Client: A phenylalanine on a helix sits beside an open strand edge at this site. The target is a flavodoxin reductase from Bacteroidota.

Its sequence is: MEYIVKIVSIENLTHDVKKFVLEKPEGYLFEPGQATMVSLNKINWKEEKRPFTFTSLKNDDYLEFIIKIYSDHHGVTNELNTLSKSDELIINEPWGALNYKGEGYFIAGGAGITPFIAIFRDLYHAKELKGNILFFSNKTVQDIILQNELTKMLGDDFINIITQIRLPFEIVRV

The starting minibinder is: MRLEIDGEVQAIAIQREKTDDGIEITITVPYATEPDGEIDATKRIIVRISHDGDITTEQISNN

Modelled complex:
């Protein structure tokens, strides 16, 4: 099932990451760590669907996505960068296999943190986040998505790794 | 055992849950199948350790 949702606001979080706040369809339910397919409600773009993880919570009156913009090609995120308040997106039913299964280690680079944000927010509100540790790798301090909030939620369990001098940090490839 | 990812890994979660029969450790690797792409696939390893110390593993892929 598809839902047409209006953009309520857009905020720049870093030089290439934006926060999109959207109206929430009535009865739309998801769990922390879930994603949906998103396209623009714009001619020629309606069928260009990409998955994004919800960063808002089930009980919020809005939906939120944190999206890295790849402005060097003619892809979906570059087109998302042209939108404003009141423009519309098309979203599908929630899906996804990432969910909280107990305390542990969470490791992310850049926008790869987005599957974890709603999980951390949900646990923090329930006072159950303690015991979880986040390793977050970024090129510079200015690239740290939601630094102040993550520091508030995780305290000493928030470990930042800054790789500005091109130290070896390898994402697993096959 | 070997875990192979055909794509770009941007996140890993390693989580522990107590179960009726012991402990379950879940390693979840969301990844992008395309360079500079969005996360659109997941591989998961589940390690189960029973009260008796028996260990089993399972791999699950969602693309």

How do they fit?

Consultant: Binder residues 10 to 16 pair backbone to backbone with target residues 103 to 109, placing binder Ala11 and Ala13 against that phenylalanine, Phe116. A binder loop reaches target Phe52 and Tyr70. Every structure and verdict here is computed, with nothing measured. Each mutant is compared with the template, the best design so far.

Client: Take E8L, Q10M, A11I and E38W. Glu8 has no lasting contact, Gln10 bonds to target Gly109, Ala11 meets target Ala108 and Phe116, and Glu38 lies against target Arg50, Pro51 and Phe52.

Consultant: This mutant ranks far worse, with no reliable pose. Larger side chains at 11 or 38 may crowd the interface, but no single change can be blamed.

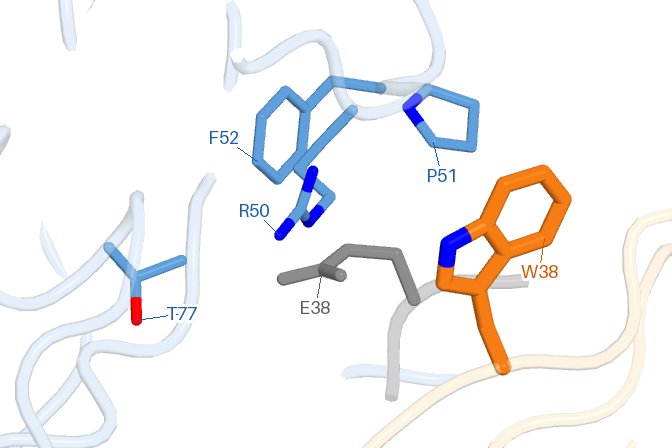
E38W overlaid on the template pose near target Arg50, Pro51 and Phe52, with the old side chain gray, the new orange and target residues blue. Here and below, any dashes link polar atoms that lie close in one sampled model; a bond that most other predictions lack is treated as absent in the text.

Client: What about I5V, D6E, A11L and A13S? Ile5 and Asp6 make no stable contact, while both alanines touch target Phe116.

Consultant: They are predicted to impair binding severely, leaving the placement uncertain. Extra bulk and a hydroxyl may suit that nonpolar patch poorly.

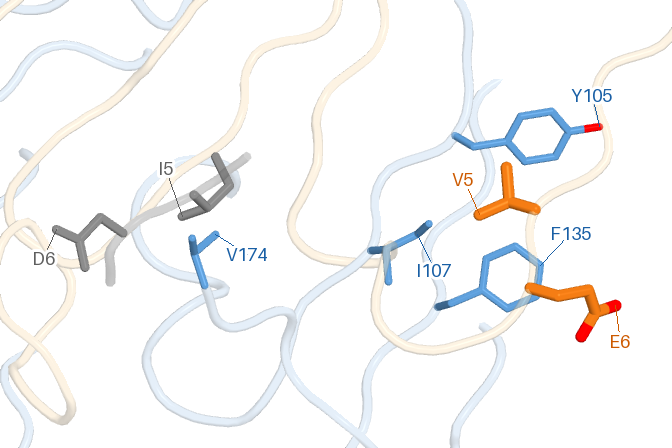
D6E and I5V overlaid on the template pose near target Tyr105, Ile107 and Phe135.

Client: And V9Y with E17D? Val9 has no regular partner, and Glu17 grazes target Lys101.

Consultant: It is a much poorer predicted binder, without a trustworthy pose. The old contacts don't explain why.

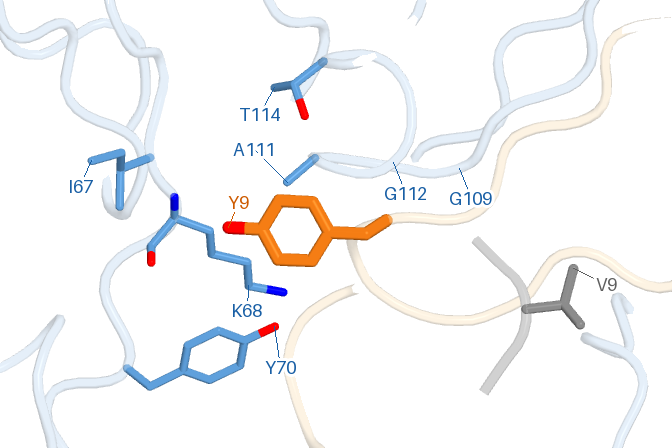
V9Y overlaid on the template pose near target Lys68, Tyr70 and Gly109.

Client: Consider D6V, A13V, E38V and N62F. Asp6 is free, Ala13 touches target Phe106 and Phe116, Glu38 covers target residues 50 to 52, and Asn62 brushes target Ala97.

Consultant: These are expected to hurt. Val13 adds target Leu98, but Val38 and Phe62 hold nothing, and the binder shifts, separating its Asp36 from target Tyr70. The added packing apparently cannot offset the losses.

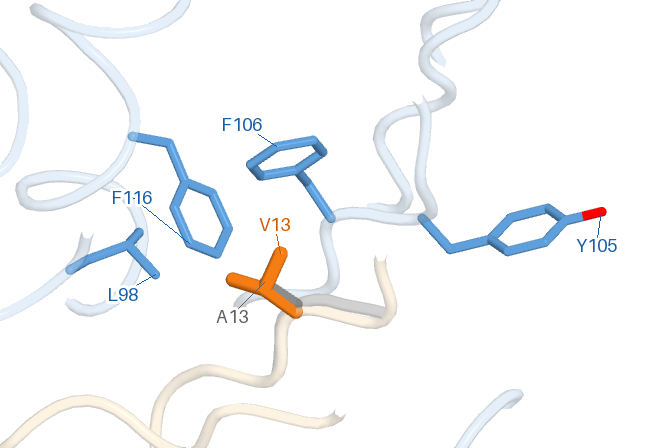
A13V with target Leu98, Phe106 and Phe116.

Client: How about I5T and Q15L? Ile5 has no partner. Gln15 hydrogen-bonds to the backbone of target Asn99 and Lys101 and rests against Tyr100, Lys101 and Phe106.

Consultant: The pair ranks worse. Thr5 stays free, and Leu15 packs against target Tyr100, Gly102, Gly104 and Phe106. Its hydrocarbon side chain cannot make glutamine's hydrogen bonds, which is the likely cost.

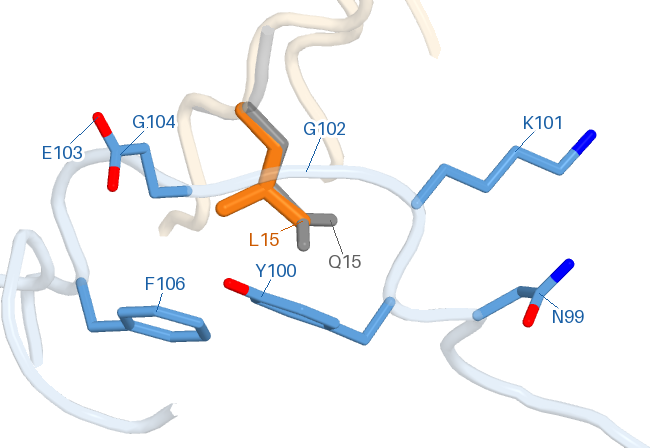
Q15L with target Asn99, Tyr100, Lys101 and Phe106.

Client: Suppose we make E17Q, G37V, E38Q and I60E. Glu17 skims target Lys101, Gly37 skims target Tyr70, Glu38 lies on target residues 50 to 52, and Ile60 is free.

Consultant: That is predicted to improve binding, and it becomes the template. Gln38 packs against target Phe52 and Ala111 and hydrogen-bonds to Thr114 and the backbone of Ile66 and Lys68. Gln17 settles on target Lys101, while Val37 and Glu60 add little contact. An amide can donate hydrogen bonds where a carboxylate cannot, which may matter, though the four changes share the credit.

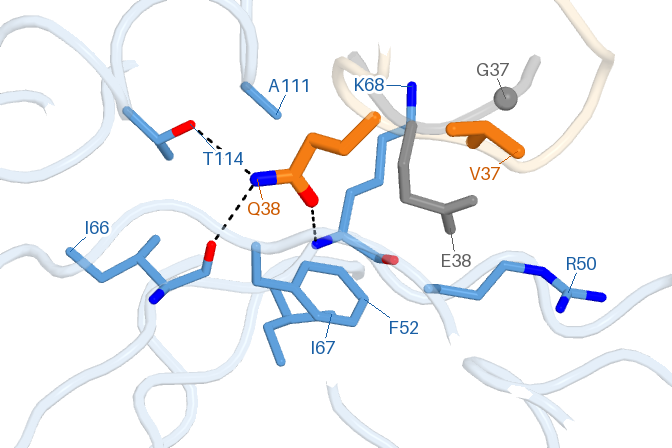
E38Q and G37V with target Phe52, Ile66, Lys68 and Thr114.

Client: What of A11L and N62A? Ala11 sits against target Ala108 and Phe116, and Asn62 just reaches target Gly96 and Ala97.

Consultant: The result is a poorer predicted binder. Leu11 adds target Pro115 and Ala62 loses touch, while binder Gln38 gives up target Phe52 and Lys68. Leucine's bulk may disturb the loop's seating.

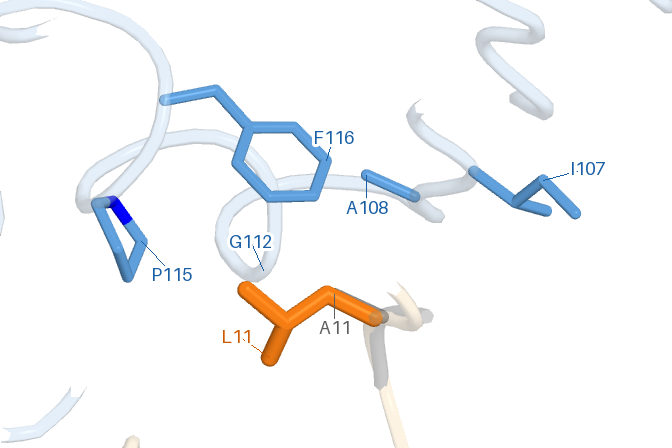
A11L with target Ala108, Pro115 and Phe116.

Client: Try A11G, Q15D, T26I and D40E. Ala11 and Gln15 have the contacts we discussed, Thr26 touches target Lys101, and Asp40 touches target Pro51.

Consultant: They are predicted to diminish binding sharply. Gly11 scarcely reaches target Phe116, and Asp15 loses the bond to target Asn99. Ile26 keeps its partner, while Glu40 only brushes target Trp95. The shorter residues at 11 and 15 probably leave the strand poorly supported.

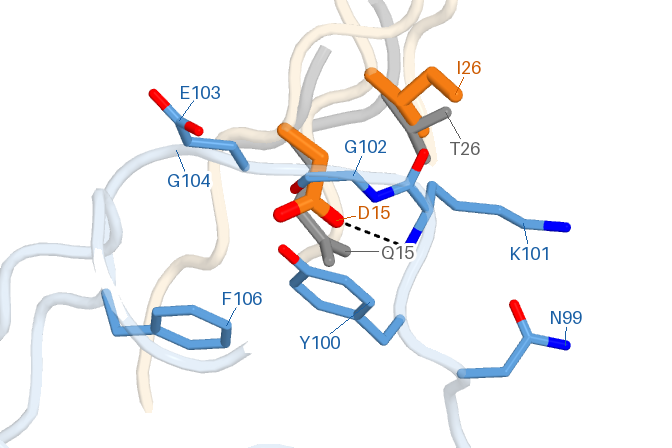
Q15D and T26I with target Asn99, Lys101 and Gly102.

Client: And A11N with Q15I, replacing the methyl against target Phe116 and the amide bonded to target Asn99 and Lys101?

Consultant: This ranks far worse. The strand slips by two residues, so binder Ile12 pairs with target Gly109 instead of Ile107. Asn11 bonds to target Tyr70, Gly109 and Ala111, and Ile15 moves onto target Leu98, Phe106 and Phe116. Swapping polar and nonpolar side chains plausibly favors the shifted pairing.

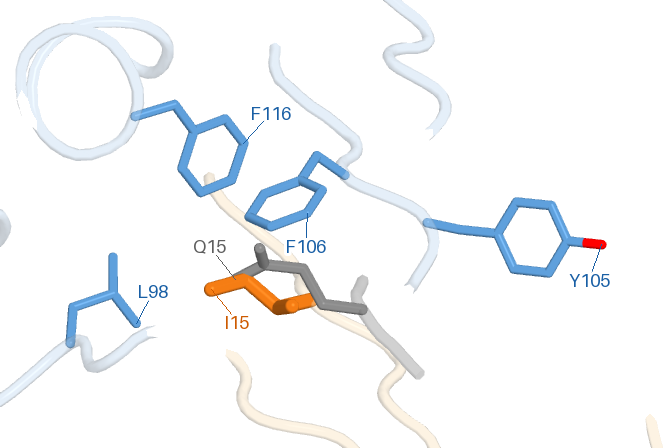
Q15I with target Leu98, Phe106 and Phe116, the old binder overlaid on the new pose.

Client: What happens with D36V and Q38N? Asp36 touches target Tyr70 and hydrogen-bonds to His73, and Gln38 bonds to target Ile66, Lys68 and Thr114.

Consultant: They are expected to hurt badly, and no dependable pose emerges. Asparagine may be too short to reach glutamine's partners, though Val36 could also be responsible.

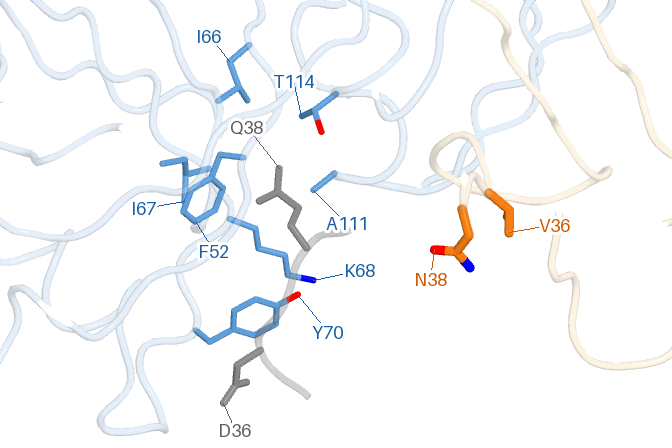
Q38N and D36V overlaid on the template pose near target Lys68, Tyr70 and Thr114.

Client: And I39L alone? Ile39 rests on target Gly112 and Pro115.

Consultant: It ranks about the same, so the template stands. Leu39 keeps both contacts, although binder Gln38 loses target Ala111. Either isomer seems able to cover this nonpolar spot.

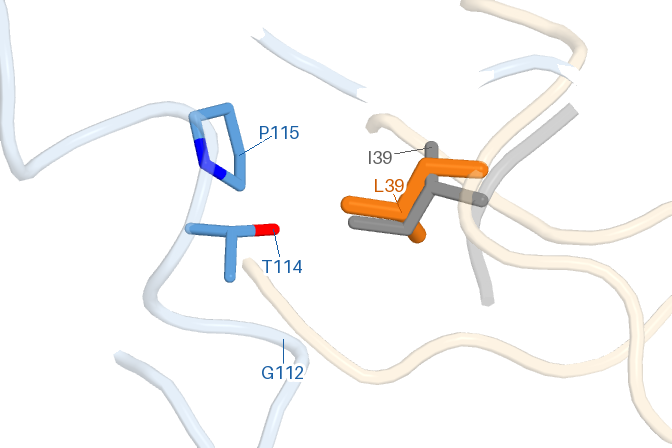
I39L with target Gly112, Thr114 and Pro115.

Client: Consider A13P, Q17M, I39P and R44W. On the target, Ala13 touches Phe106 and Phe116, Gln17 touches Lys101, Ile39 touches Gly112 and Pro115, and Arg44 bonds to Ala97's backbone.

Consultant: This is a far poorer predicted binder, with no credible placement. Proline lacks a backbone NH and tends to disrupt strands, making Pro13 one suspect among the four.

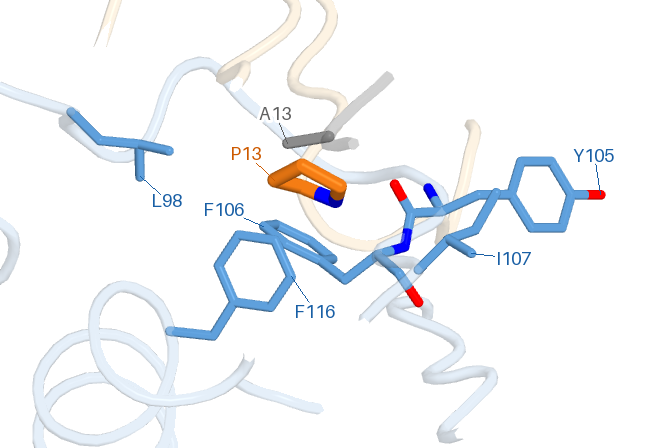
A13P overlaid on the template pose near target Phe106 and Phe116.

Client: What about D36S, at the aspartate that meets target Tyr70 and His73?

Consultant: It is predicted to impair binding greatly. Ser36 holds no contact and the binder shifts, with Ala13 leaving target Phe116 and Gln38 leaving target Phe52 and Lys68. This position may influence how the whole loop sits.

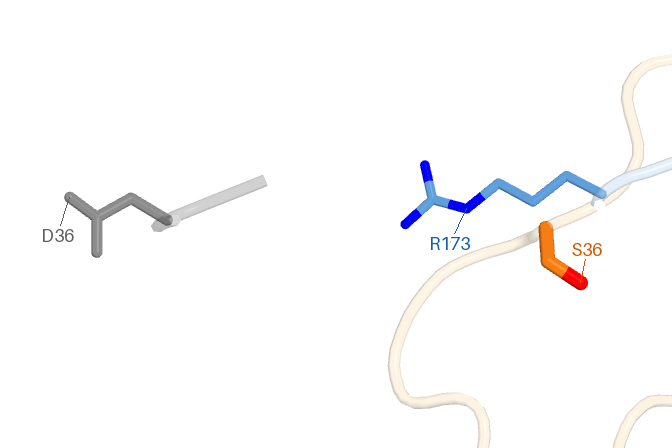
D36S with target Arg173, the old binder overlaid on the new pose.

Client: And D36G with R44K? Asp36 bonds to target His73, and Arg44 to the backbone of target Ala97.

Consultant: Together they are predicted to boost binding, and both enter the template. Gly36 only brushes target Tyr70 and His73, and Lys44 grazes target Asn99, so contacts don't explain the gain. The His73 bond appears dispensable. Glycine may permit a loop shape that serine and valine resist, but its effect isn't separated from lysine's.

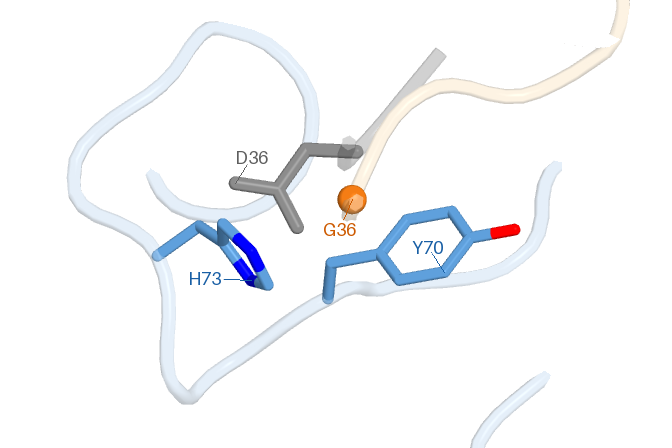
D36G with target Tyr70 and His73.

Client: Take Q10E, I14V, T28S and I39V. Gln10 and Ile14 pair with target Gly109 and Tyr105, Thr28 touches target Leu98, and Ile39 covers target Gly112 and Pro115.

Consultant: That mutant ranks worse. Both backbone pairings survive, but Ser28 hardly reaches target Leu98, and Val39 keeps only target Pro115. Thinner packing may be the cause, or possibly the new charge at 10.

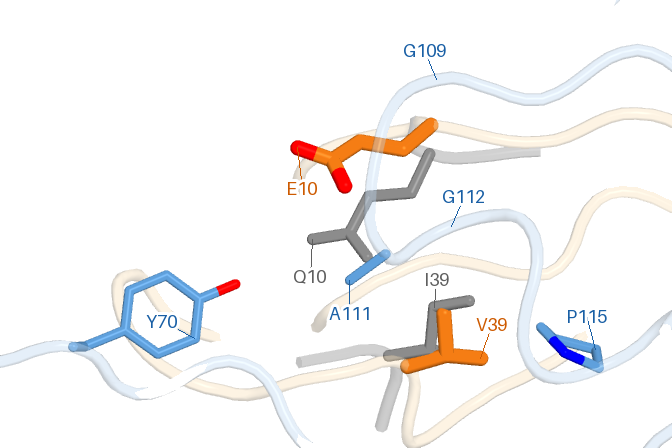
Q10E and I39V with target Gly109, Gly112 and Pro115.

Client: How do A11M and R16S fare? Ala11 meets target Ala108 and Phe116, and Arg16 pairs with target Glu103.

Consultant: They are expected to hurt a great deal, and the pose becomes unreliable. Methionine may overfill the space at 11, and serine gives up a charge complementary to target Glu103.

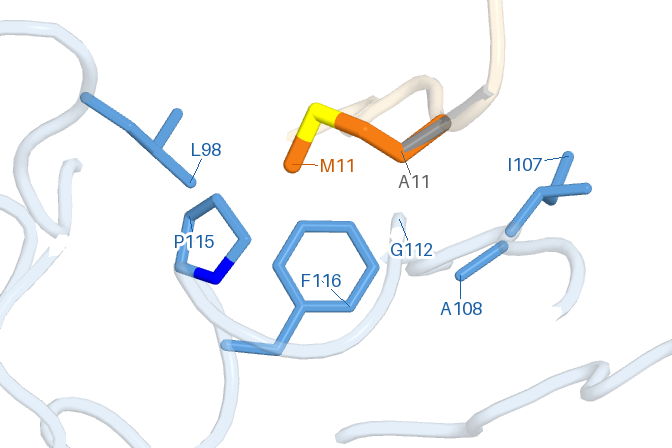
A11M with target Ala108, Pro115 and Phe116.

Client: What about Q38L? Gln38 touches target Phe52 and Ala111 and bonds to Ile66, Lys68 and Thr114.

Consultant: Alone, it makes a much poorer predicted binder. Leu38 packs against target Arg50 and Phe52 but makes none of those hydrogen bonds, and binder Ile39 loses target Gly112. With similar bulk retained, the missing amide is the likely reason.

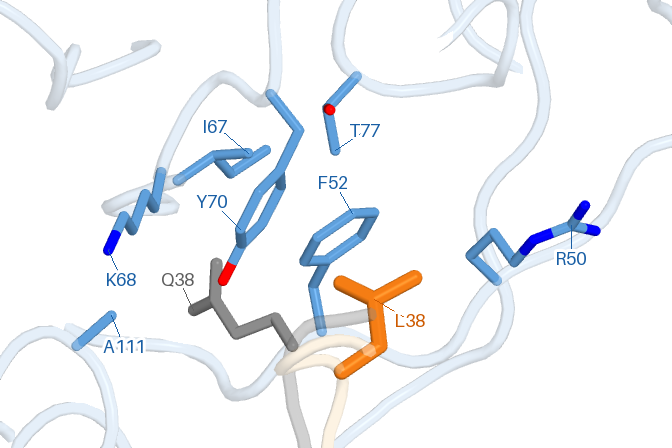
Q38L with target Arg50, Phe52, Lys68 and Ala111.

Client: And Q10K? Gln10 contributes a backbone bond to target Gly109.

Consultant: It ranks better and becomes the template. Lys10 keeps that pairing and adds a hydrogen bond to target Tyr70, while binder Thr42 gains target Ala97 and Asn62 loses target Gly96. Lysine's long reach to the tyrosine probably accounts for the gain.

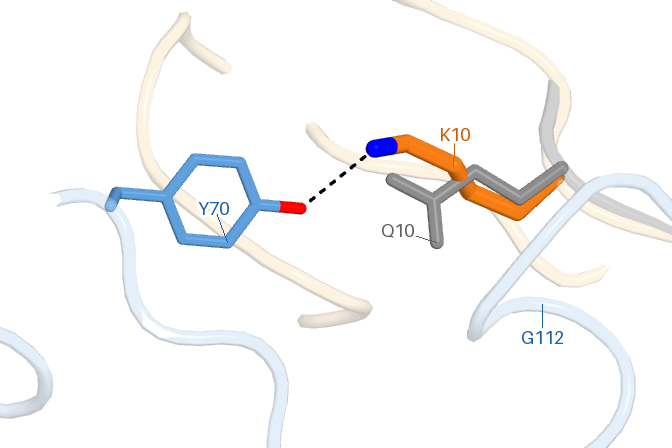
Q10K with target Tyr70 and Gly112.

Client: Which design comes out best overall?

Consultant: That one, carrying Q10K, E17Q, D36G, G37V, E38Q, R44K and I60E. It ranks far better than the start, and its interface is predicted with confidence.

Its sequence is: MRLEIDGEVKAIAIQRQKTDDGIEITITVPYATEPGVQIDATKKIIVRISHDGDITTEQESNN

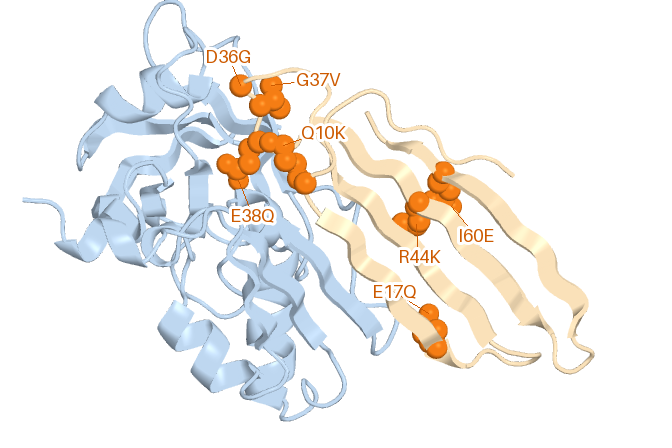
The final complex, target pale blue and binder pale orange, with side chains that differ from the start as orange spheres.

Client: So what does this target want from a binder?

Consultant: The predictions favor a strand paired with target residues 103 to 109 through binder positions 10, 12, 14 and 16. They favor alanine at 11 and 13 against target Phe116, and glutamine at 15 to bond with the target's loop backbone. Every mutant altering 11, 13 or 15 ranks lower, though always with other changes present.

Single changes give the clearest evidence: glutamine at 38 for target Ile66, Lys68 and Thr114, lysine at 10 for target Tyr70, and isoleucine or leucine at 39 over target Pro115. Glycine at 36 is favored in company with Lys44.

The predictions argue against serine at 36, hydrocarbon replacements for the amides at 15 and 38, and, more tentatively, bulk at 11 or proline in the pairing strand.